# A minibinder for the active-site face of a fungal thioredoxin

The binder covers the surface around the Trp-Cys-Pro-Pro-Cys motif of thioredoxin m-type from Fusarium flagelliforme. This patch comprises an exposed tryptophan, the start of a helix and two neighbouring loops, with charged residues at its rim. All structures and binding effects described here come from computation, and none has been measured.

Target sequence: MKNRYADIITSLSQYHELIKSHKIVFLNASATWCPPCRMISPRYKKLSDESTYDNNKVVFAKFDGDEVPDLMEKLQSRALPTFFAIRSGHVETTVEGAILPKLEEMVENSLAEVKKKIKSEMGITKIRDLAHCKELLANNQVVIIYAEGGPSLRYIDIRDTLFKKVSEAEQFNKIGVEFAKLDIQAAKDFSEEFKIGELPAFRAFHHGDLKGQVVGGEAYQPDEIMNLVREFTSKVK

Starting binder, 83 residues: MTRKELLEAAKNLNIKVVEDEELAEQLLKELDIPYGPERIIVIKKENIDEEKLKKLGNDVGYVMVRSRKTGEWYLIVIPLIEQ

In silico complex, binder last:
């Protein structure tokens, strides 16, 4: 069980003690008259009880905004409930409202060693043109591009299916990692710039530079694709 | 849940909704919510019935906010339509 001190903050001084003594503080701003606050409270407690963390480094806390108005003002929250993730004394993430998926994401990301994407950020980016590709390469530590030469057979291509599964897997979807697809026929200004010779090809870019690839006959082998994905997604810390 | 489904559910539950789109836009701007006023419903604090809200299910989010314009508290109900 979490201790009751960590459950309820009754003063600004207590808040300062918690953020000083814990690497991560999760904080719920609430009020007794607030129906959404009451409705989400059991889920916040469930997150505290079921998440894995070191009790010496992480605490889940809450306060009543009417009882501790100076803390409400300090945190500049005008909404209830509001949830904060405070790392090393600084607010890292704020979730305004009883929005359970965002609260779950905040807690998961703050407790993880490497921040992960939310579901809406997962998936395959369709590259429109060279400028779009350069933007992706500039904005992400790792980009893995599946390049193909146009529509294949009428049935599902094993490579497309594998890449979709990879793009939706939590283990590979760190912030700073992008999975993208390039149809050479649709993005014609492209092939000369990148020298995309043999297709299909999976190409991994690290800090905008091509550092690995699976091409030709190897691009038909799921294990080779997975090795590339694992190698390059592990480079994002 | 879509906004249409949310509005229909609110009507069937006799939940009184604020019709002022300008107020809804201001409240959304204050909260940096990515939806426009056409995607949410707004309920005055005095018209909130917690038991009726529970019947809207798990596909909605809720936030209480105090309007800078009116000084009153409002509930914004946000349909969660992603996957």
């Amino acid at each position: 069980m979490k201790n009751r001190y960590a459950d309820i903050i009754t003063s600004l001084s207590q808040y300062h003690e918690l953020i000083k003594s814990h690497k991560i503080v999760f904080l719920n701003a609430s009020a007794t008259w607030c129906p959404p606050c009451r409705m989400i409270s059991p889920r916040y407690k469930k997150l505290s009880d079921e998440s894995t963390y070191d009790n010496n480094k992480v605490v889940f806390a809450k306060f009543d905004g009417d009882e501790v108005p100076d803390l409400m003002e300090k945190l500049q929250s005008r909404a209830l409930p509001t949830f904060f993730a405070i790392r090393s004394g600084h607010v890292e993430t704020t979730v305004e409202g009883a929005i359970l998926p965002k609260l779950e994401e905040m807690v998961e990301n703050s407790l993880a060693e490497v921040k992960k994407k939310i579901k809406s950020e997962m998936g395959i980016t369709k590259i429109r043109d060279l400028a779009h590709c350069k933007e992706l390469l500039a904005n992400n530590q790792v980009v893995i591009i599946y390049a193909e030469g146009g529509p294949s057979l009428r049935y599902i291509d094993i490579r497309d299916t594998l890449f979709k599964k990879v793009s939706e897997a939590e283990q590979f979807n760190k912030i700073g990692v992008e999975f993208a697809k390039l149809d050479i026929q649709a993005a014609k200004d492209f092939s000369e710039e990148f020298k995309i010779g043999e297709l299909p090809a999976f190409r991994a870019f690290h800090h905008g530079d091509l550092k690995g690839q699976v091409v030709g006959g190897e691009a038909y082998q799921p294990d080779e694709i997975m090795n590339l994905v694992r190698e390059f997604t592990s480079k994002v810390k | 849940m879509t906004r249409k489904e949310l509005l229909e559910a609110a009507k069937n539950l006799n939940i009184k909704v604020v019709e002022d789109e300008e107020l809804a836009e201001q409240l959304l701007k204050e909260l940096d919510i990515p939806y426009g006023p056409e995607r949410i419903i707004v309920i005055k604090k005095e018209n909130i019935d917690e038991e009726k809200l529970k019947k809207l299910g798990n596909d909605v989010g809720y936030v209480m906010v105090r309007s800078r314009k009116t000084g009153e508290w409002y509930l914004i109900v946000i349909p969660l339509i992603e996957q």

Initially, the binder's Tyr62 and Met64 pair backbones with the target's Ala98 and Leu80, while its Glu30 and Glu50 form salt bridges to the target's Arg78 and Arg38. Each trial is compared with the parent sequence, the best design up to that point. All mutations are in the binder.

## The loops around Glu96 and Arg78

Trial 1 makes Asp32Asn, at a loop residue with no steady hold on the target. It scores above the starting design and becomes the parent sequence. The Asn32 backbone donates a hydrogen bond to the target's Glu96, while binder Leu31 and Val63 gain contacts with target Glu96 and Ala79, respectively. Removing a negative charge probably lets this loop approach the glutamate.

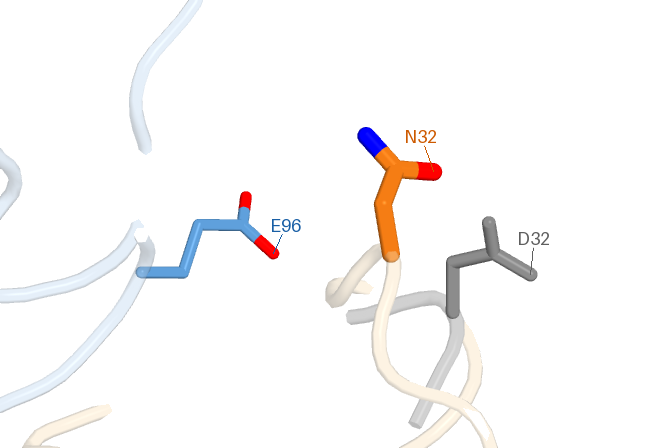
Asp32Asn near the target's Glu96, with the old side chain gray, the new one orange and target residues blue. Here and below, any dashes link polar atoms that lie close in one sampled model; the text counts only contacts that most of the models share.

Trial 2 combines Tyr35Leu/Val65Leu/Arg68Gln. Tyr35 is free of the target, Val65 grazes its Arg78, and Arg68 lies against that same arginine despite their like charges. The variant scores level with the parent sequence, which stays. Leu35 makes no contact, Leu65 packs against target Arg78 and Ala79, and Gln68 still touches Arg78. The contacts gained in trial 1 disappear, perhaps cancelling any benefit.

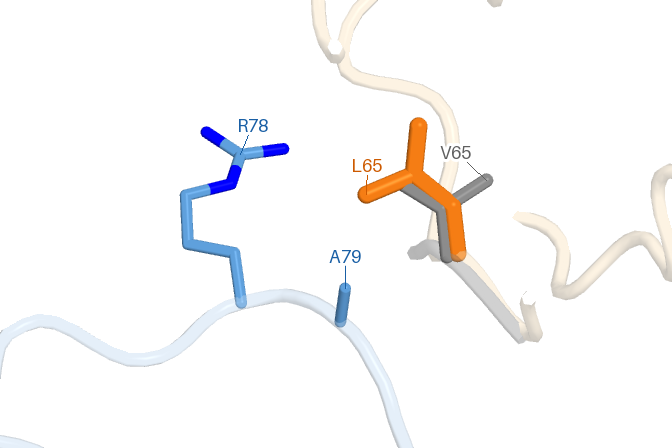
Val65Leu beside the target's Arg78 and Ala79.

## The helix from Pro35 to Met39

In trial 3, Ile33Phe/Glu50Arg/Leu53Asn replaces a residue that brushes the target's Glu96, the salt-bridge partner of its Arg38, and a leucine that joins Glu50 in covering its Met39. The result scores far below the parent sequence. Phe33 rests on Glu96, but Arg50 puts positive charge next to Arg38, and neither it nor Asn53 holds Met39. Repulsion and lost hydrophobic contact are both plausible causes.

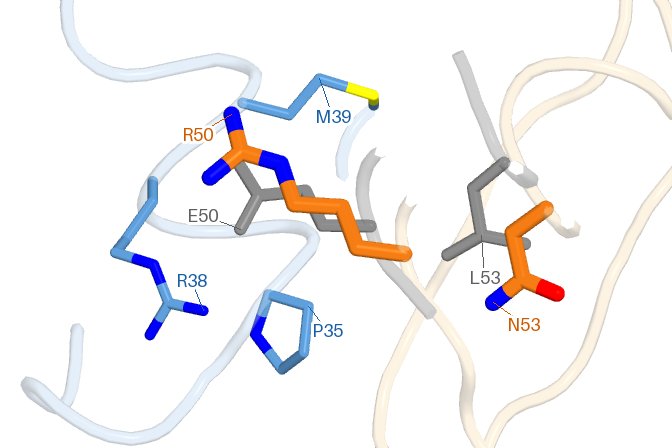
Glu50Arg/Leu53Asn facing the target's Pro35, Arg38 and Met39.

Trial 4, Tyr62Trp, enlarges a strand residue that lies over the target's Pro36 and Met39 and pairs with its Ala98. This scores far below the parent sequence. Trp62 keeps those interactions and adds packing on Ala98, but the binder's Leu80 leaves the target's Ile99. The larger ring may be too bulky for the strand to seat well.

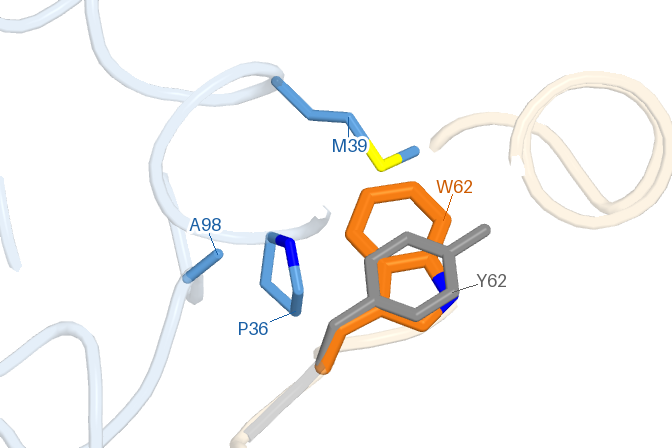
Tyr62Trp among the target's Pro36, Met39 and Ala98.

Trial 5 tests Pro79Leu, in the binder's third strand, where the proline has no stable target contact. It scores above the parent sequence and is carried forward. Leu79 makes no contact either, and binder Leu31 slips off target Glu96, so the interface offers no explanation. Leucine may simply suit a strand better than proline, which lacks a backbone NH.

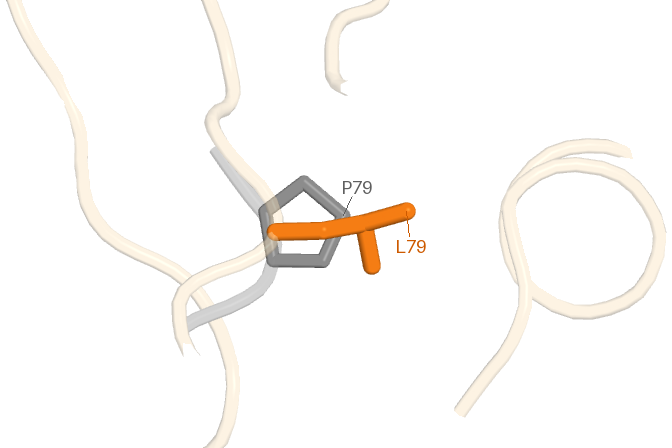
Pro79Leu, with no target residue close enough to draw.

Ile48Val, trial 6, trims a loop residue resting on the target's Pro35. It scores about the same as the parent sequence and is not adopted. Val48 retains the contact, and the binder's Arg66 adds a backbone hydrogen bond to target Arg78. Either branched side chain seems able to cover the proline.

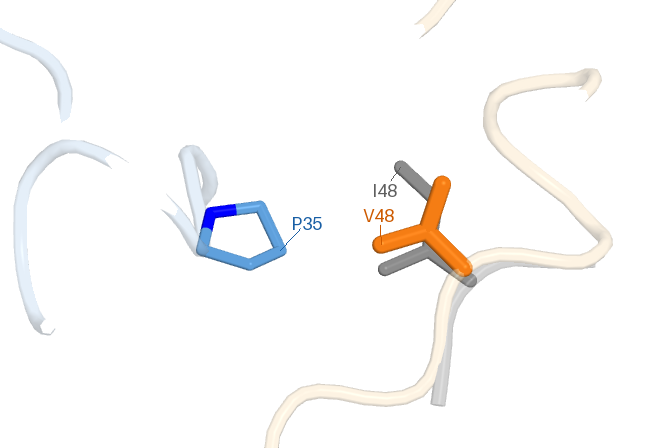
Ile48Val against the target's Pro35.

## The rim of the interface

Trial 7 makes Ala24Glu/Asn32His/Val77Ile. Of the original residues, only Asn32 engages the target, through its backbone bond to Glu96. The design scores on a par with the parent sequence, which is retained. Glu24 and Ile77 remain out of contact. His32 keeps the bond and adds both packing and a side-chain hydrogen bond to Glu96, which binder Leu31 and Ile33 also engage. Meanwhile, binder Lys54 leaves target Met39. Extra contacts at this exposed glutamate appear to be worth little overall.

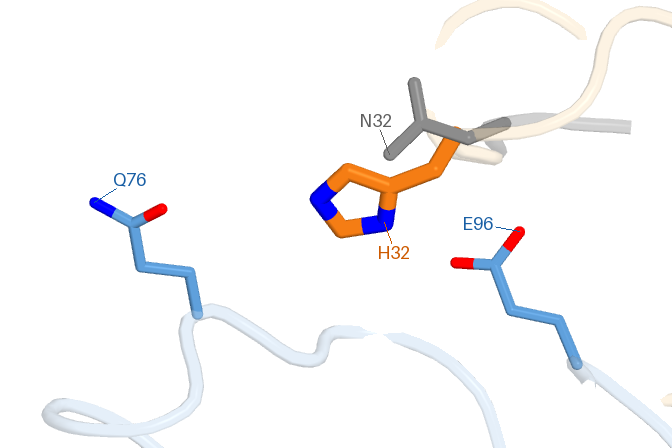
Asn32His near the target's Gln76 and Glu96, with the old binder laid onto the new pose.

Trial 8 introduces Glu30Tyr/Gly61Val/Ile78Glu. Glu30 forms the salt bridge to the target's Arg78, while Gly61 and Ile78 lightly touch its Ile99, with Gly61 also near Ala98. Together they score far below the parent sequence. Tyr30 packs on Arg78 without balancing its charge, Val61 meets Ile99, and Glu78 makes no steady contact. The binder also loses the target contacts of Asn32, Lys54 and Leu80. The broken salt bridge, crowding at position 61 or a new charge near hydrophobic Ile99 could each contribute.

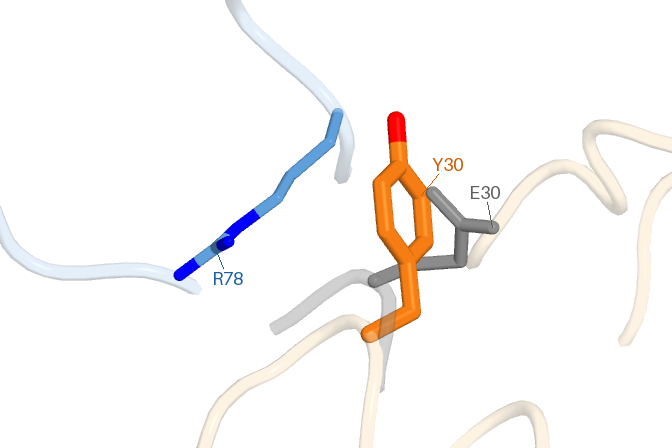
Glu30Tyr beside the target's Arg78.

Trial 9 is Ile33Met/Glu50Arg/Val65Asn. Ile33 and Val65 only skim the target's Glu96 and Arg78, respectively, whereas Glu50 pairs with its Arg38 and touches Met39. It scores far below the parent sequence. Met33 packs on Glu96, and Asn65 barely reaches Arg78 and Ala79. Arg50 keeps the Met39 contact, which binder Lys54 loses, but again faces Arg38. This charge reversal is the common suspect in trials 3 and 9, although neither isolates it.

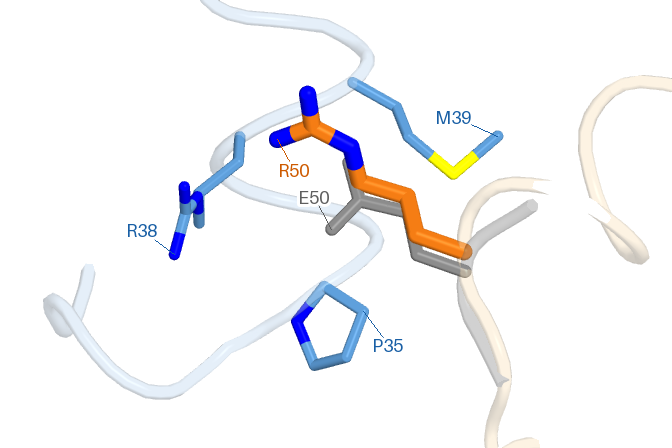
Glu50Arg near the target's Pro35, Arg38 and Met39.

Trial 10, Asn47Asp, puts a charge on a loop residue with no lasting target contact. The score is essentially unchanged, and so the parent sequence stays. Asp47 also remains clear of the target, which probably explains the tolerance. The backbone bond from binder Arg66 to target Arg78 appears again without evident benefit.

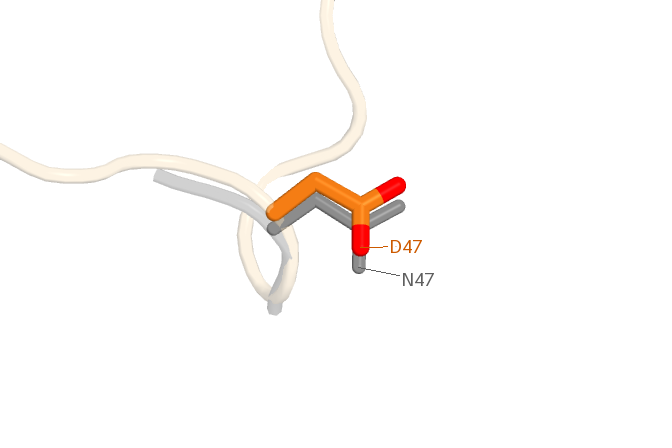
Asn47Asp, with no target residue near enough to show.

Trial 11 brings together Pro34Glu/Arg68Tyr/Leu75Phe. Pro34 has no steady target partner, Arg68 lies on the target's Arg78, and Leu75 packs on its Pro36. The combination scores far below the parent sequence. Glu34 makes no contact, Tyr68 hardly touches Arg78, Phe75 stays on Pro36, and binder Leu31 regains target Glu96. These modest shifts do not explain the drop, though phenylalanine might crowd the site or losing the proline might loosen the binder's loop.

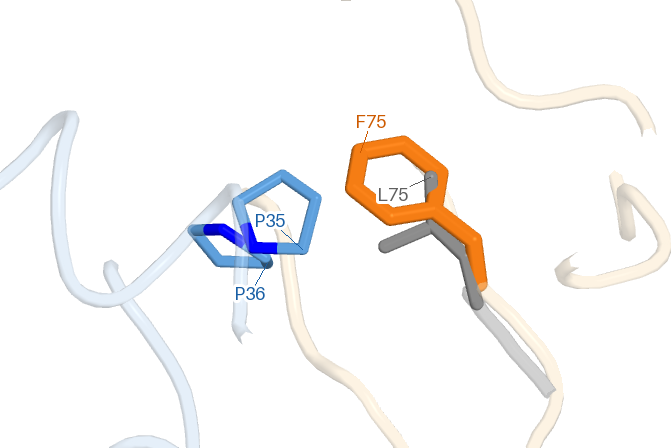
Leu75Phe by the target's Pro35 and Pro36.

Arg68Lys, trial 12, changes the positive residue lying against the target's Arg78. It scores alongside the parent sequence and is set aside. Lys68 preserves both the packing and the like-charge pairing, so the arginine's guanidinium group seems dispensable.

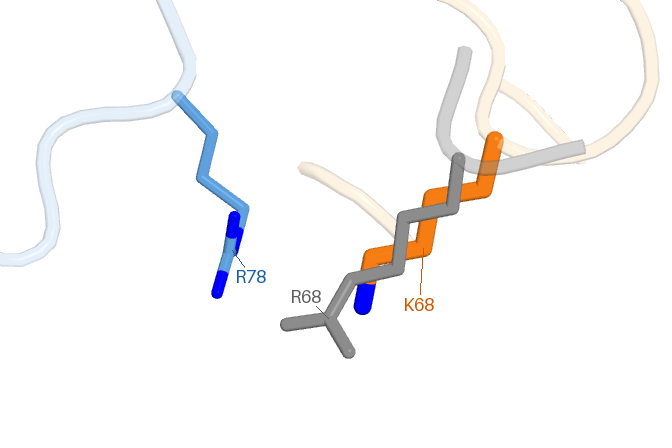
Arg68Lys next to the target's Arg78.

## The central strand and its flanks

Trial 13 combines Ile48Val/Tyr62Thr/Ile81Lys. Ile48 covers the target's Pro35, Tyr62 spans its Pro36 and Met39 while pairing with Ala98, and Ile81 has no steady contact. This scores above the parent sequence, and all three mutations are carried forward. Val48 stays on Pro35, Lys81 is free, and Thr62 gives up Met39 while keeping Pro36 and the backbone pairing. Binder Leu31, Glu50 and Arg66 gain contacts with target Glu96, Arg38 and Arg78, respectively. A compact, strand-favoring threonine may seat better, consistent with the Tyr62Trp result. Ile48Val alone was neutral, but the effects of Thr62 and Lys81 cannot be separated.

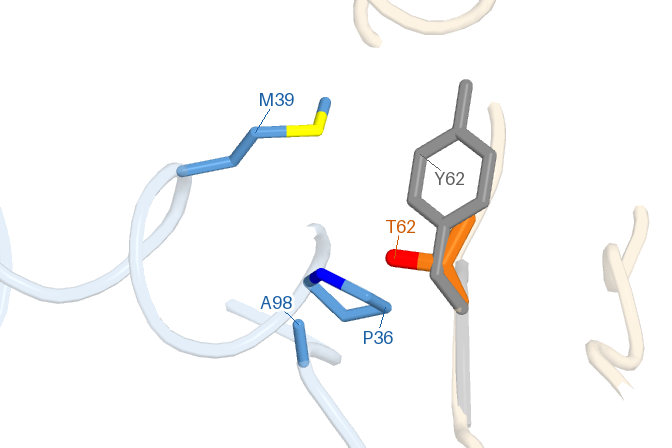
Tyr62Thr near the target's Pro36, Met39 and Ala98.

Trial 14, Met64Lys, alters a strand residue nestled among the target's Trp33, Pro36 and Leu80. It scores far below the parent sequence. Lys64 still pairs with Leu80, packs on it and Trp33, and bonds to the Trp33 backbone, but loses Pro36. Among other shifts, binder Trp73 leaves Trp33 and binder Arg66 loses its backbone pairing with target Arg78. One new hydrogen bond probably cannot repay burying a charge in this hydrophobic pocket.

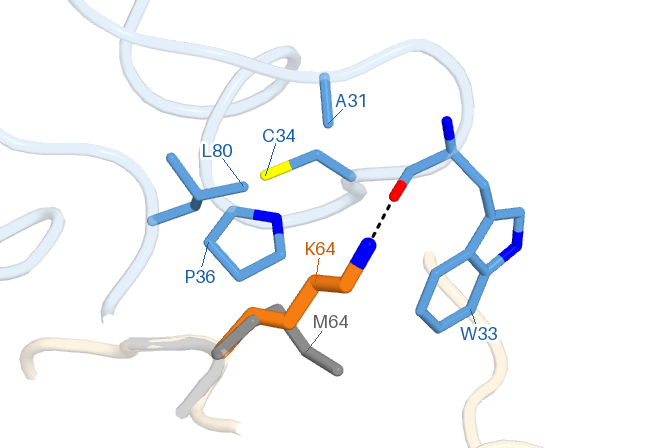
Met64Lys amid the target's Ala31, Trp33, Cys34, Pro36 and Leu80.

In trial 15, Leu31Lys replaces a loop residue that leans on the target's Glu96. It scores below the parent sequence. Lys31 turns to the target's Arg78, bonding to its backbone and lying beside its positive side chain. Binder Glu30 loses its salt bridge, and Asn32 and Arg66 each lose a hydrogen bond to the target. The added positive charge likely disrupts the arrangement around Arg78.

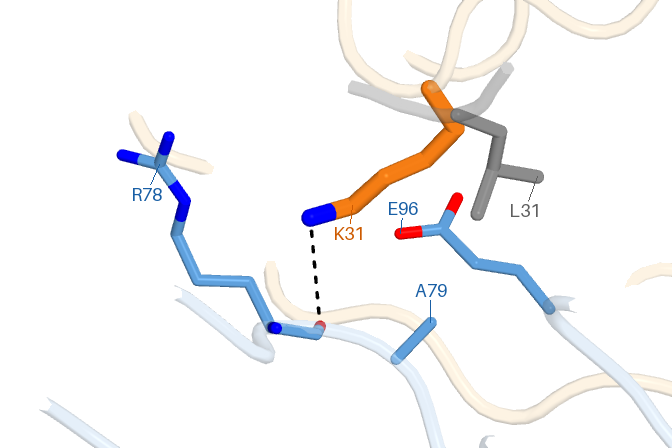
Leu31Lys near the target's Arg78, Ala79 and Glu96.

Trial 16, Glu50Asp, shortens the acid that pairs with the target's Arg38 and packs along Pro35, Arg38 and Met39. It scores about level with the parent sequence, which stands. Asp50 keeps only the salt bridge, while binder Leu53 picks up target Pro35 and Pro36. Charge appears to matter more here than length.

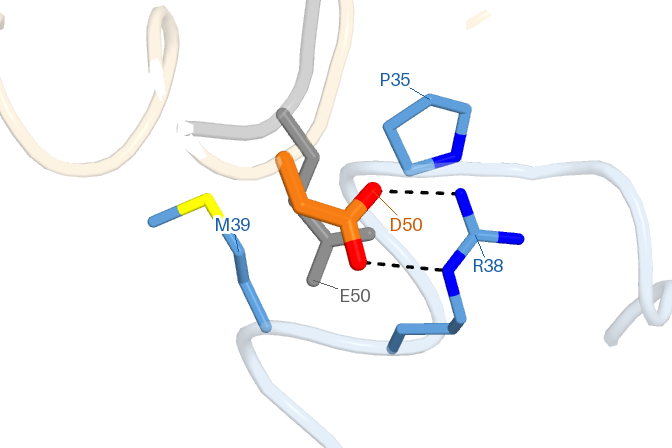
Glu50Asp facing the target's Pro35, Arg38 and Met39.

## What this surface asks of a binder

The best design comes from trial 13 and carries Asp32Asn/Ile48Val/Tyr62Thr/Pro79Leu/Ile81Lys. It scores far above the starting design, with a confidently predicted interface.

Final sequence: MTRKELLEAAKNLNIKVVEDEELAEQLLKELNIPYGPERIIVIKKENVDEEKLKKLGNDVGTVMVRSRKTGEWYLIVILLKEQ

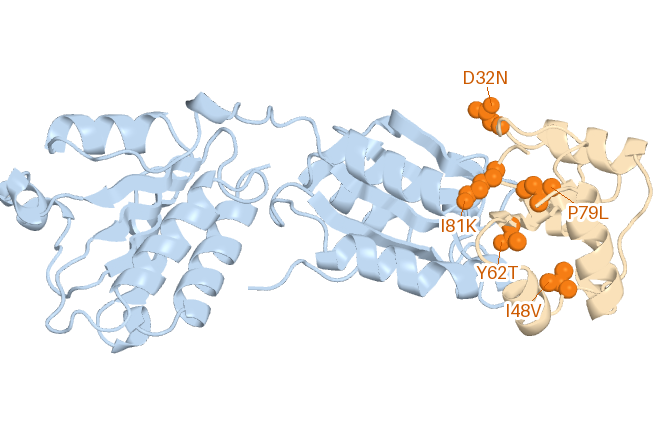
The final complex, with the target pale blue, the binder pale orange and side chains that differ from the start as orange spheres.

The predictions favor a central binder strand whose positions 62, 64 and 66 pair backbones with the target's Ala98, Leu80 and Arg78. Position 64 suits a hydrophobic side chain such as methionine, which joins binder Trp73 against the target's Trp33 and Leu80. Position 62 accepts compact threonine. Aliphatic residues at binder positions 48, 53, 75 and 80 cover the target's Pro35, Met39, Pro36 and Ile99, respectively, and leucine is preferred to proline at binder position 79.

At the rim, the predictions favor Glu30 opposite the target's Arg78, either acid at position 50 opposite its Arg38, and an uncharged residue at position 32 near its Glu96. They argue against tryptophan at 62, lysine at 31 or 64 and, on evidence from combined mutations only, arginine at 50 or loss of the acid at 30. Additional contacts alone are a poor guide to predicted binding on this surface.